# Designing a minibinder against an acyl carrier protein

The binder covers a mostly helical face of an acyl carrier protein from Chloroflexota. This surface combines exposed hydrophobic side chains with polar and acidic groups around its edges, and a 69-residue, three-helix minibinder lies across it.

Target sequence: MKRADLRRIVADVLEIDPELLQSGTDLTQIETFNSVAVLTLMIELDMQAGVKMLPEEASKLRLYGDIERVVERHGFELSD

Starting binder sequence: SSNSSEEERFRRQVRRLVRRLVRAVKNGEDPMEILEQAEAEADDGDDQFKQFVATVKRVYKRVEEFLAQ

In silico complex, binder last:
Amino acid sequence: MKRADLRRIVADVLEIDPELLQSGTDLTQIETFNSVAVLTLMIELDMQAGVKMLPEEASKLRLYGDIERVVERHGFELSD
Amino acid sequence: SSNSSEEERFRRQVRRLVRRLVRAVKNGEDPMEILEQAEAEADDGDDQFKQFVATVKRVYKRVEEFLAQ
Repeated sequence: MKRADLRRIVADVLEIDPELLQSGTDLTQIETFNSVAVLTLMIELDMQAGVKMLPEEASKLRLYGDIERVVERHGFELSD
Repeated sequence: SSNSSEEERFRRQVRRLVRRLVRAVKNGEDPMEILEQAEAEADDGDDQFKQFVATVKRVYKRVEEFLAQ
């Protein structure tokens, strides 16, 4: 899985510029980061990338890097 | 590709649900009402989509509780 593809998926859900997403970016400070955005992200990661985020993982997202770790925990390599 | 029509139906139902939820937030409507409507509208024989909606409802509630802290 390409890092740019993950960044695009997340940025599209949050309606922001993908260049704003770095591993340390605090998603909870983004105004569009709400419960529906988390649901949409969980759904889009499954539908677009086959990453089946667990409900407990979705409910604990804070940093963009948390999403990267979920992807890797599910056996997908992030590459440039 | 076996079951491709079932997979296509499920994907359509999921995409429709996502659009309804996004629209609800933008219109100031309650996403939980949308989820309950989708659950009630699902055919009795459509267990995969019903299970999916039930999962989405649980995630929604947990995320809401987390963000309210």

All structures and binding effects here are a model's predictions, not measurements. Each round mutates the current lead, initially the starting binder. Mutated positions always belong to the binder, and the residues they contact belong to the target.

1. The first round makes Arg15Met/Val18Phe/Tyr60Trp/Glu64Gln. Arg15 grazes target Glu44 and Met47, Val18 rests on Ile43, Tyr60 lies against Ser35 and Leu39, and Glu64 hydrogen-bonds to Ser35. It would seem that these mutations leave predicted affinity far lower. No reliable binding arrangement emerges. Two enlarged side chains may crowd the interface, but none of the four can be blamed individually.

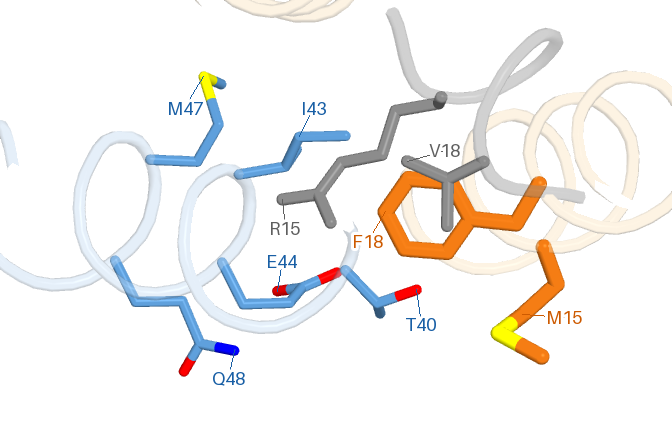
Val18Phe and Arg15Met near target Ile43, Glu44 and Met47, with old side chains gray, new ones orange and target residues blue. The close-ups each come from a single predicted structure, whose polar contacts are dashed; the text follows the consensus of the predictions, so the two can differ.

2. Next comes Arg11His/Leu21Tyr/Tyr60Met/Glu64His. On helix 1, Arg11 leans on target Met47 and Leu21 skims Val36 and Leu39; on helix 3, Tyr60 and Glu64 both meet Ser35. The variant is predicted to underperform the current lead by a wide margin. Its placement is uncertain, leaving no contacts to explain the loss.

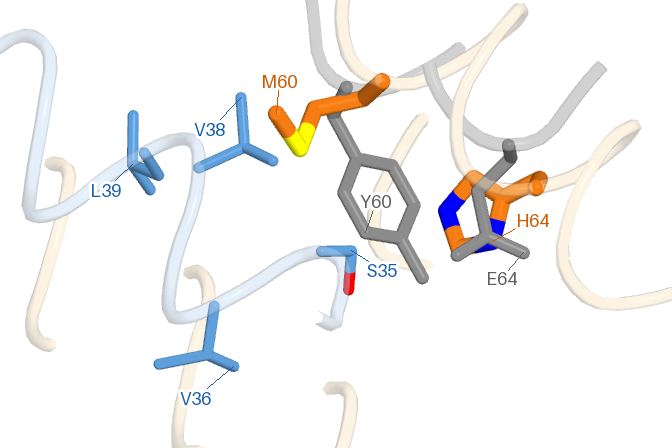
Tyr60Met and Glu64His beside target Ser35, Val36 and Leu39.

3. Lys26Asn changes a helix 1 lysine that forms a salt bridge with target Glu15. With it in place, the modelled target is engaged less well than by the current lead. Asparagine makes no stable contact, presumably because it is too short and lacks the positive charge.

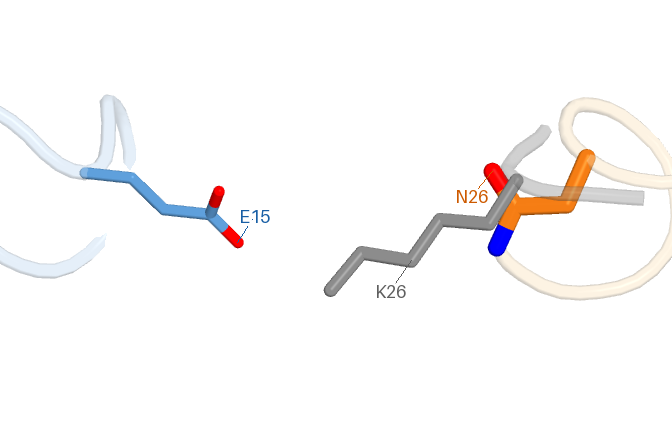
Lys26Asn near target Glu15.

4. Leu21Tyr now appears alone, replacing the leucine that brushes target Val36 and Leu39. Computed affinity comes out lower, and the model cannot settle on a complex. A residue with little target contact can still matter: the larger ring may disturb the binder's own helix packing.

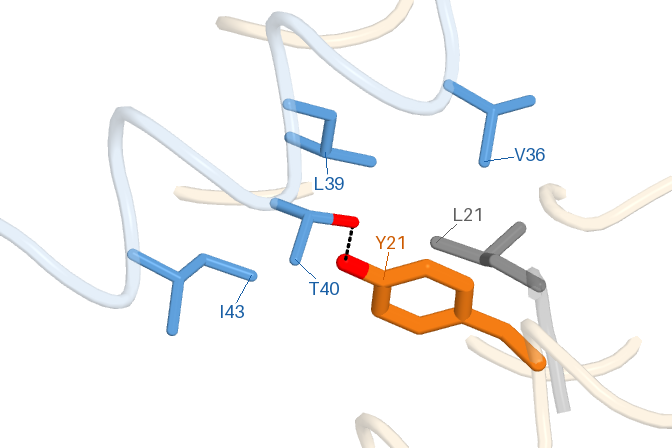
Leu21Tyr near target Val36, Leu39, Thr40 and Ile43.

5. Arg11Trp alters the arginine lying against target Met47. In the prediction, this binder falls far behind the current lead. It has no dependable docking position. Tryptophan often pairs well with methionine, but this site may need arginine's flexibility or polar tip.

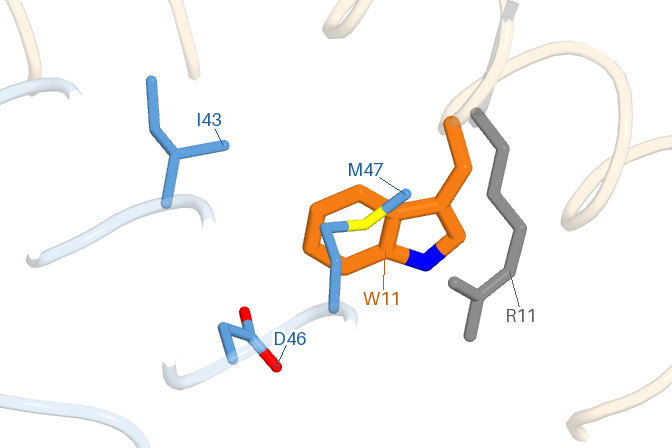
Arg11Trp, overlaid on the earlier design's pose, near target Asp46 and Met47.

6. Phe52Leu/Val63Arg/Glu64Met/Leu67Phe spans helix 3 and the tail beyond it. Phe52 touches target Ile43, Val63 sits among Ser35, Val38 and Ser59, Glu64 bonds to Ser35, and Leu67 meets Asn34. The target is expected to be held less well, and the pose becomes unclear. Burying a charge at position 63 is one plausible cost among several.

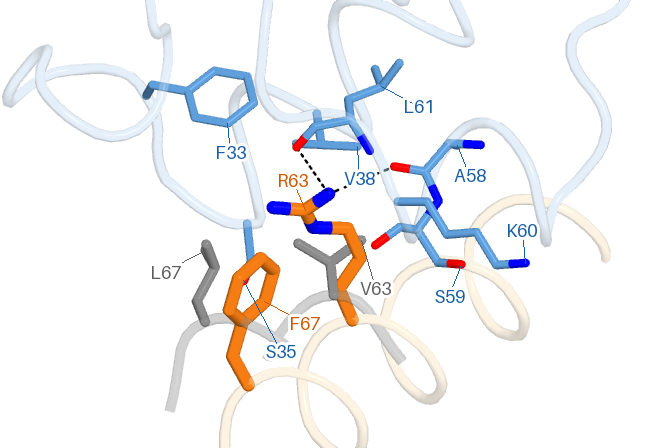
Val63Arg and Leu67Phe near target Phe33, Ser35, Val38 and Ser59.

7. Val59Ala/Val63Ile changes two helix 3 valines, the first against target Leu39, Met42 and Pro55, the second against Ser35, Val38 and Ser59. The pair appears to raise predicted affinity, and this design becomes the current lead. Ala59 keeps Met42 and Pro55, while Ile63 takes over the contact with Leu39. Shrinking one side chain and enlarging the other may seat the helix better, though their contributions are not separated.

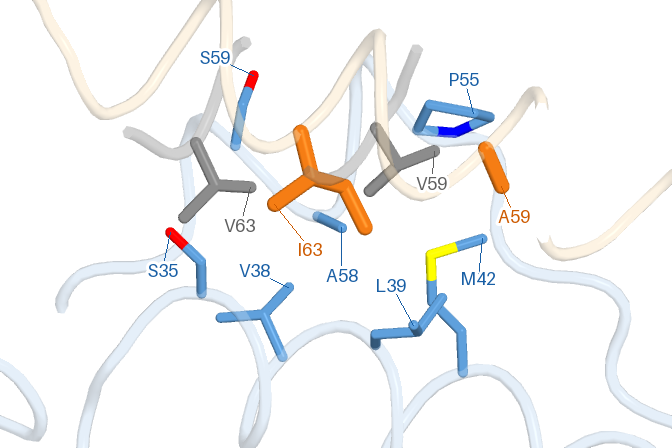
Val63Ile and Val59Ala against target Val38, Leu39, Met42 and Pro55.

8. This round makes Phe10Met/Arg11Asn/Val25Ile/Pro31Glu. In the current lead, Phe10 rests on target Met47, Arg11 hydrogen-bonds to that residue's backbone, and Val25 and Pro31 flank Val36. The variant is computed to perform far worse, without a trustworthy pose. Two contact patches change at once, so the cause is unresolved.

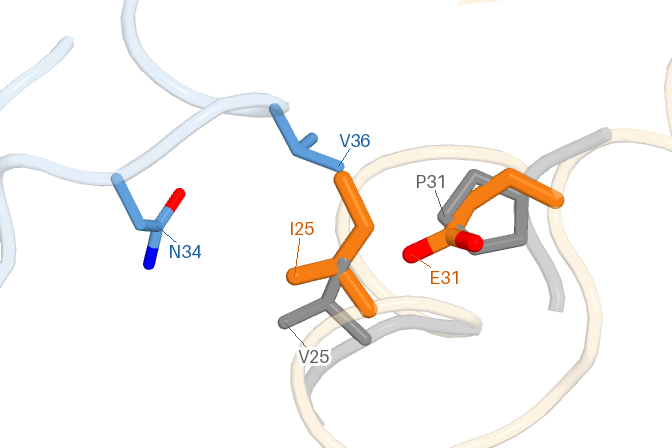
Val25Ile and Pro31Glu, overlaid on the earlier design's pose, near target Asn34 and Val36.

9. Val25Asp puts a carboxylate on helix 1 where valine touches target Val36. With this mutation, predicted engagement is far better, and the variant becomes the current lead. Asp25 keeps the Val36 contact and adds a hydrogen bond to target Asn34. The gain probably comes from a short side chain serving both a nonpolar and a polar neighbor.

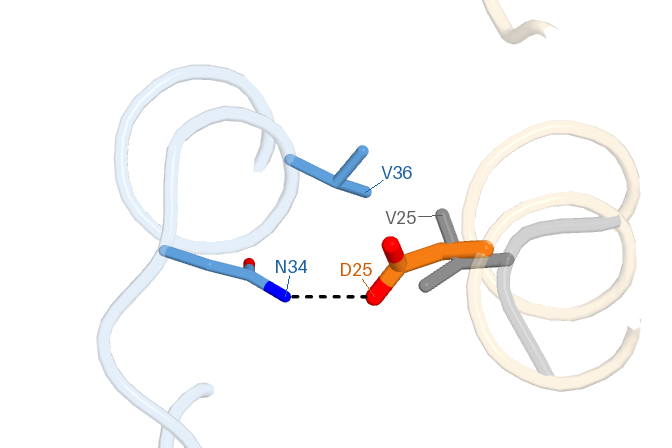
Val25Asp beside target Asn34 and Val36.

10. In Val18Ala/Pro31Asp/Glu64His/Phe66Leu, the original residues contact target Ile43, Val36, Ser35 and Ser59, respectively. Modelled affinity drops sharply. Ala18 only skims Ile43 and its neighbors, while the other three keep their partners, including a hydrogen bond from His64 to Ser35. Thinner coverage of hydrophobic Ile43 is a reasonable but unisolated suspect.

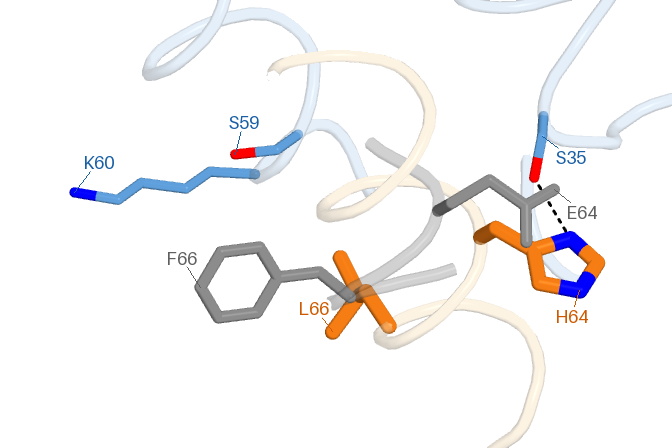
Phe66Leu and Glu64His near target Ser35 and Ser59.

11. Ala59Leu enlarges the residue facing target Met42 and Pro55. The binder is predicted to do much worse than the current lead. Leucine touches the same pair, but binder Phe10 loses Met47, which Arg11 now leans on, and binder Ile63 loses Ala58. These shifts suggest that extra bulk wedges the proteins apart.

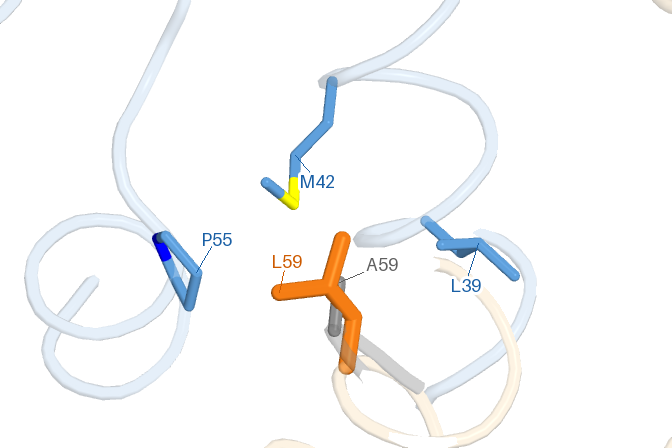
Ala59Leu against target Leu39, Met42 and Pro55.

12. Leu21Lys changes the leucine lightly touching target Val36, Leu39 and Ile43. In the model, the target is engaged far less well, and no convincing complex forms. Together with the tyrosine result, this suggests a snug, greasy space that accepts neither a charge nor a large polar ring.

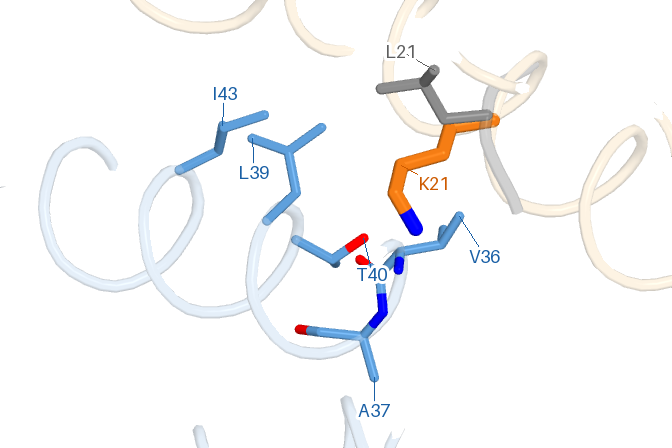
Leu21Lys, overlaid on the earlier design's pose, near target Val36, Leu39 and Ile43.

13. Asp25Glu/Lys26Glu alters the residues that bond to target Asn34 and pair with Glu15, respectively. It would seem that the two lower the expected affinity. Glu25 retains both Asn34 and Val36, but Glu26 has no lasting partner. As in round 3, the missing salt bridge is the likely cost, perhaps compounded by repulsion from Glu15.

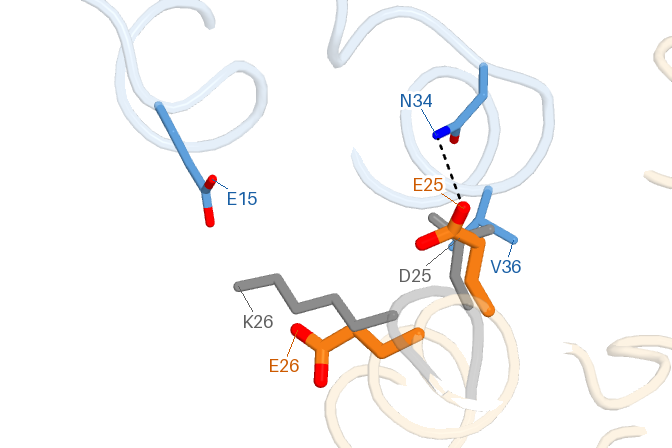
Asp25Glu and Lys26Glu near target Glu15, Asn34 and Val36.

14. Val56Leu/Ile63Leu/Leu67Tyr/Gln69Asn revisits helix 3 and the tail. Val56 touches target Leu39 and Ile43, and Ile63 contacts Ser35, Val38, Leu39, Ala58 and Ser59. Leu67 grazes Phe33, Ser35, Val38 and Ser59, while Gln69 has no regular partner. The variant is predicted to outperform the current lead and replaces it. Tyr67 now fits closely against those grazed residues and hydrogen-bonds to the backbone of target Ala58, Ser59 and Leu61. Asn69 bonds to Ser35, which binder Glu64 and Leu63 release. Leu56 keeps its partners, and binder Tyr60 gains Val36. A better-anchored tail probably helps, although the four mutations share the credit.

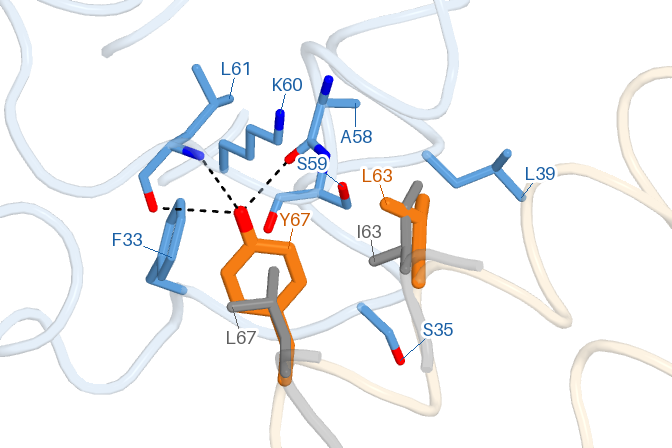
Ile63Leu and Leu67Tyr among target Phe33, Leu39, Ala58, Ser59 and Leu61.

15. Next is Ser2Asn/Asp25Ser/Tyr60Leu/Tyr67Leu. Ser2 has no settled contact, Asp25 bonds to target Asn34, Tyr60 bonds to Ser35 while covering Val36 and Leu39, and Tyr67 reaches the target backbone. With these mutations, computed engagement is far poorer. Ser25 keeps its partners, but Leu60 retains only Leu39 and Leu67 merely brushes Ser35. Binder Leu63 and Asn69 also lose contacts. Removing both tyrosines probably accounts for much of the decline.

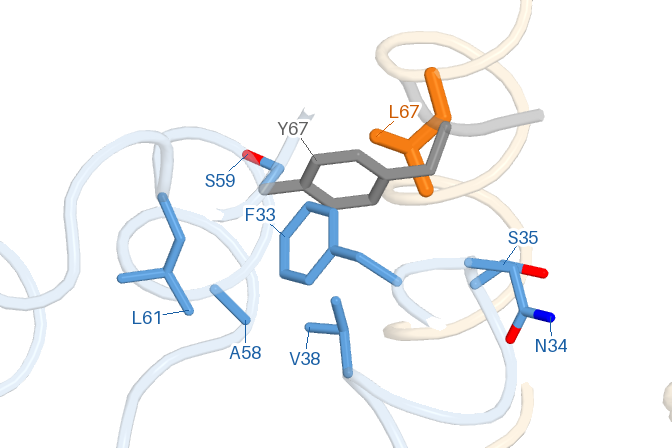
Tyr67Leu near target Phe33, Ser35, Ser59 and Leu61.

16. Asp25Leu/Ala59Tyr replaces the aspartate at target Asn34 and Val36 and the alanine at Met42 and Pro55. Predicted affinity ends up far lower. Leu25 keeps Val36 but cannot hydrogen-bond to Asn34. Tyr59 touches the same pair as alanine, while binder Tyr60, Arg62 and Tyr67 each lose a contact. Both mutations plausibly hurt, consistent with rounds 9 and 11.

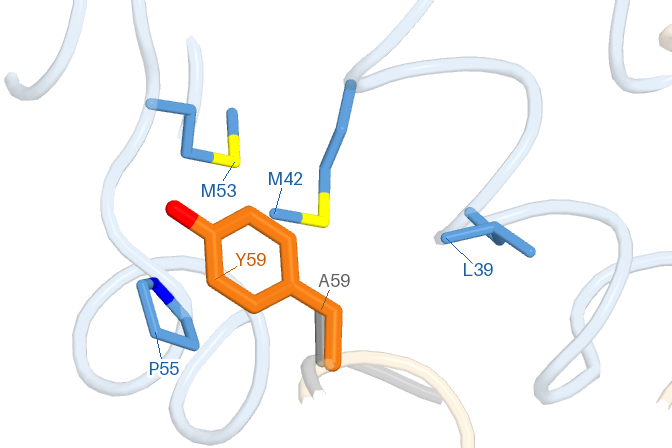
Ala59Tyr against target Leu39, Met42 and Pro55.

17. Glu64Gln/Phe66Ala changes a glutamate now barely reaching target Ser35 and a phenylalanine resting on Ser59. The variant is expected to perform much like the current lead, which stays. Both new residues keep those contacts, although binder Tyr67 and Asn69 loosen their hold on Ser35. Neither original side chain seems essential at this stage.

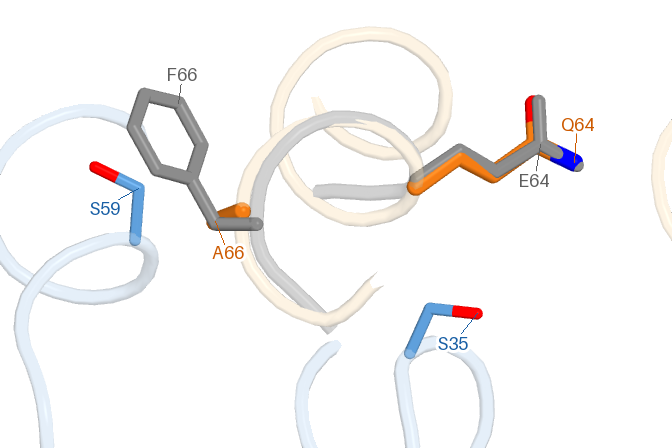
Phe66Ala and Glu64Gln near target Ser35 and Ser59.

18. Leu56Val restores the starting residue where leucine contacts target Leu39 and Ile43. With valine in place, the modelled target is bound less well. Both contacts remain, but binder Tyr60 loses Val36, Tyr67 its bond to Leu61, and Asn69 a bond to Ser35. This isolates one part of round 14: leucine's extra reach seems to help position the rest of the helix and the tail.

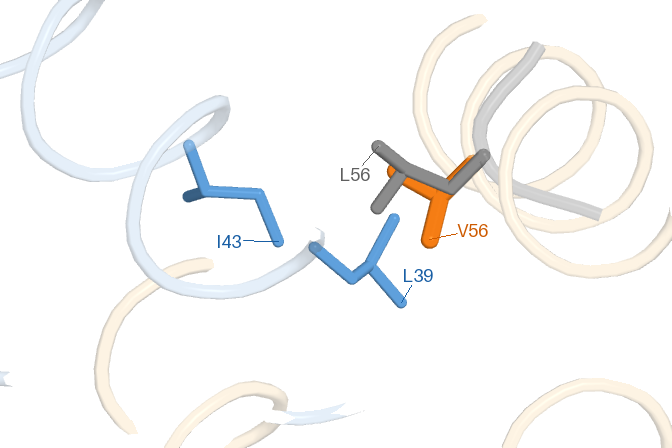
Leu56Val against target Leu39 and Ile43.

19. Leu35His/Tyr67Phe changes binder Leu35, on helix 2 and just touching target Leu39, and the tyrosine bonded to the backbone of Ala58, Ser59 and Leu61. The pair appears to leave predicted affinity much lower. His35 still grazes Leu39. Phe67 lies against Phe33, Asn34, Ser35 and Val38 but makes none of the backbone bonds, and binder Asn69 loses a bond to Ser35. The missing hydroxyl is a likely cause, though histidine may also unsettle the binder's core.

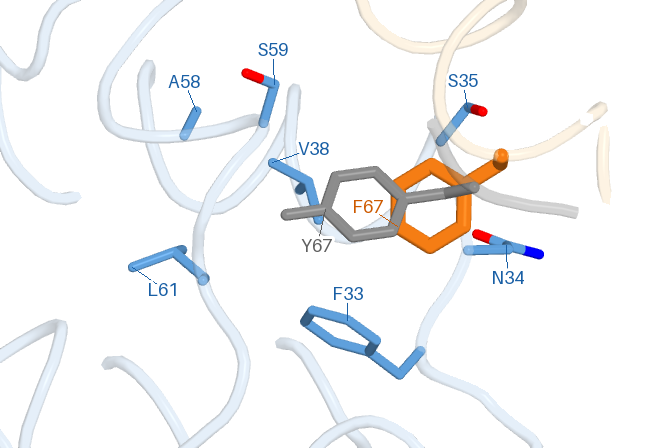
Tyr67Phe near target Phe33, Ala58, Ser59 and Leu61.

The best design overall is the one from round 14, carrying Val25Asp/Val56Leu/Val59Ala/Val63Leu/Leu67Tyr/Gln69Asn relative to the start. It is predicted to bind far better than the starting binder, and its interface is modelled with confidence.

Final binder sequence: SSNSSEEERFRRQVRRLVRRLVRADKNGEDPMEILEQAEAEADDGDDQFKQFVATLKRAYKRLEEFYAN

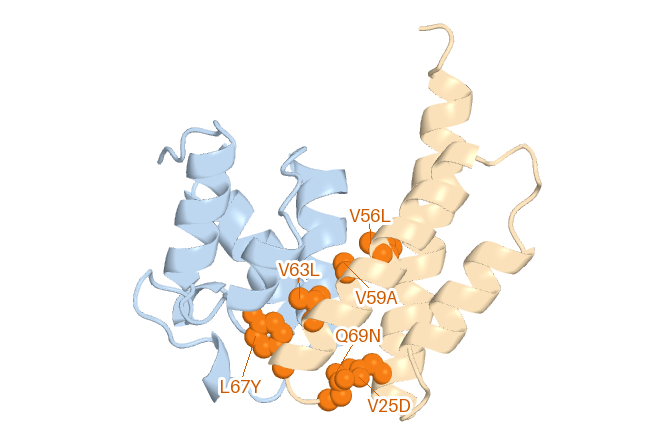
The final complex, with the target pale blue, the binder pale orange and side chains that differ from the start as orange spheres.

The predictions favor a closely fitted hydrophobic center. Binder Val18, Phe52 and Leu56 cover target Ile43, while Leu56, Tyr60 and Leu63 cover Leu39, and Phe10 and Val14 meet Met47. Size matters in both directions: leucine is preferred to valine at binder position 56, whereas position 59, facing target Met42 and Pro55, does best with a small alanine.

Around that center, the predictions favor well-placed polar groups on the binder: aspartate at 25 for target Asn34, lysine at 26 for Glu15, and tyrosine at 67 for the backbone of Ala58, Ser59 and Leu61. Tyr60 and Asn69 bond to target Ser35, and Arg62 pairs with Glu56, although none of these three is tested alone. Binder positions 64 and 66 look more tolerant.

The changes to avoid, by the same predictions, are bulk at position 59, tyrosine or lysine in place of Leu21, tryptophan in place of Arg11, loss of the positive charge at 26, and probably loss of the hydrogen-bonding groups at 25 and 67.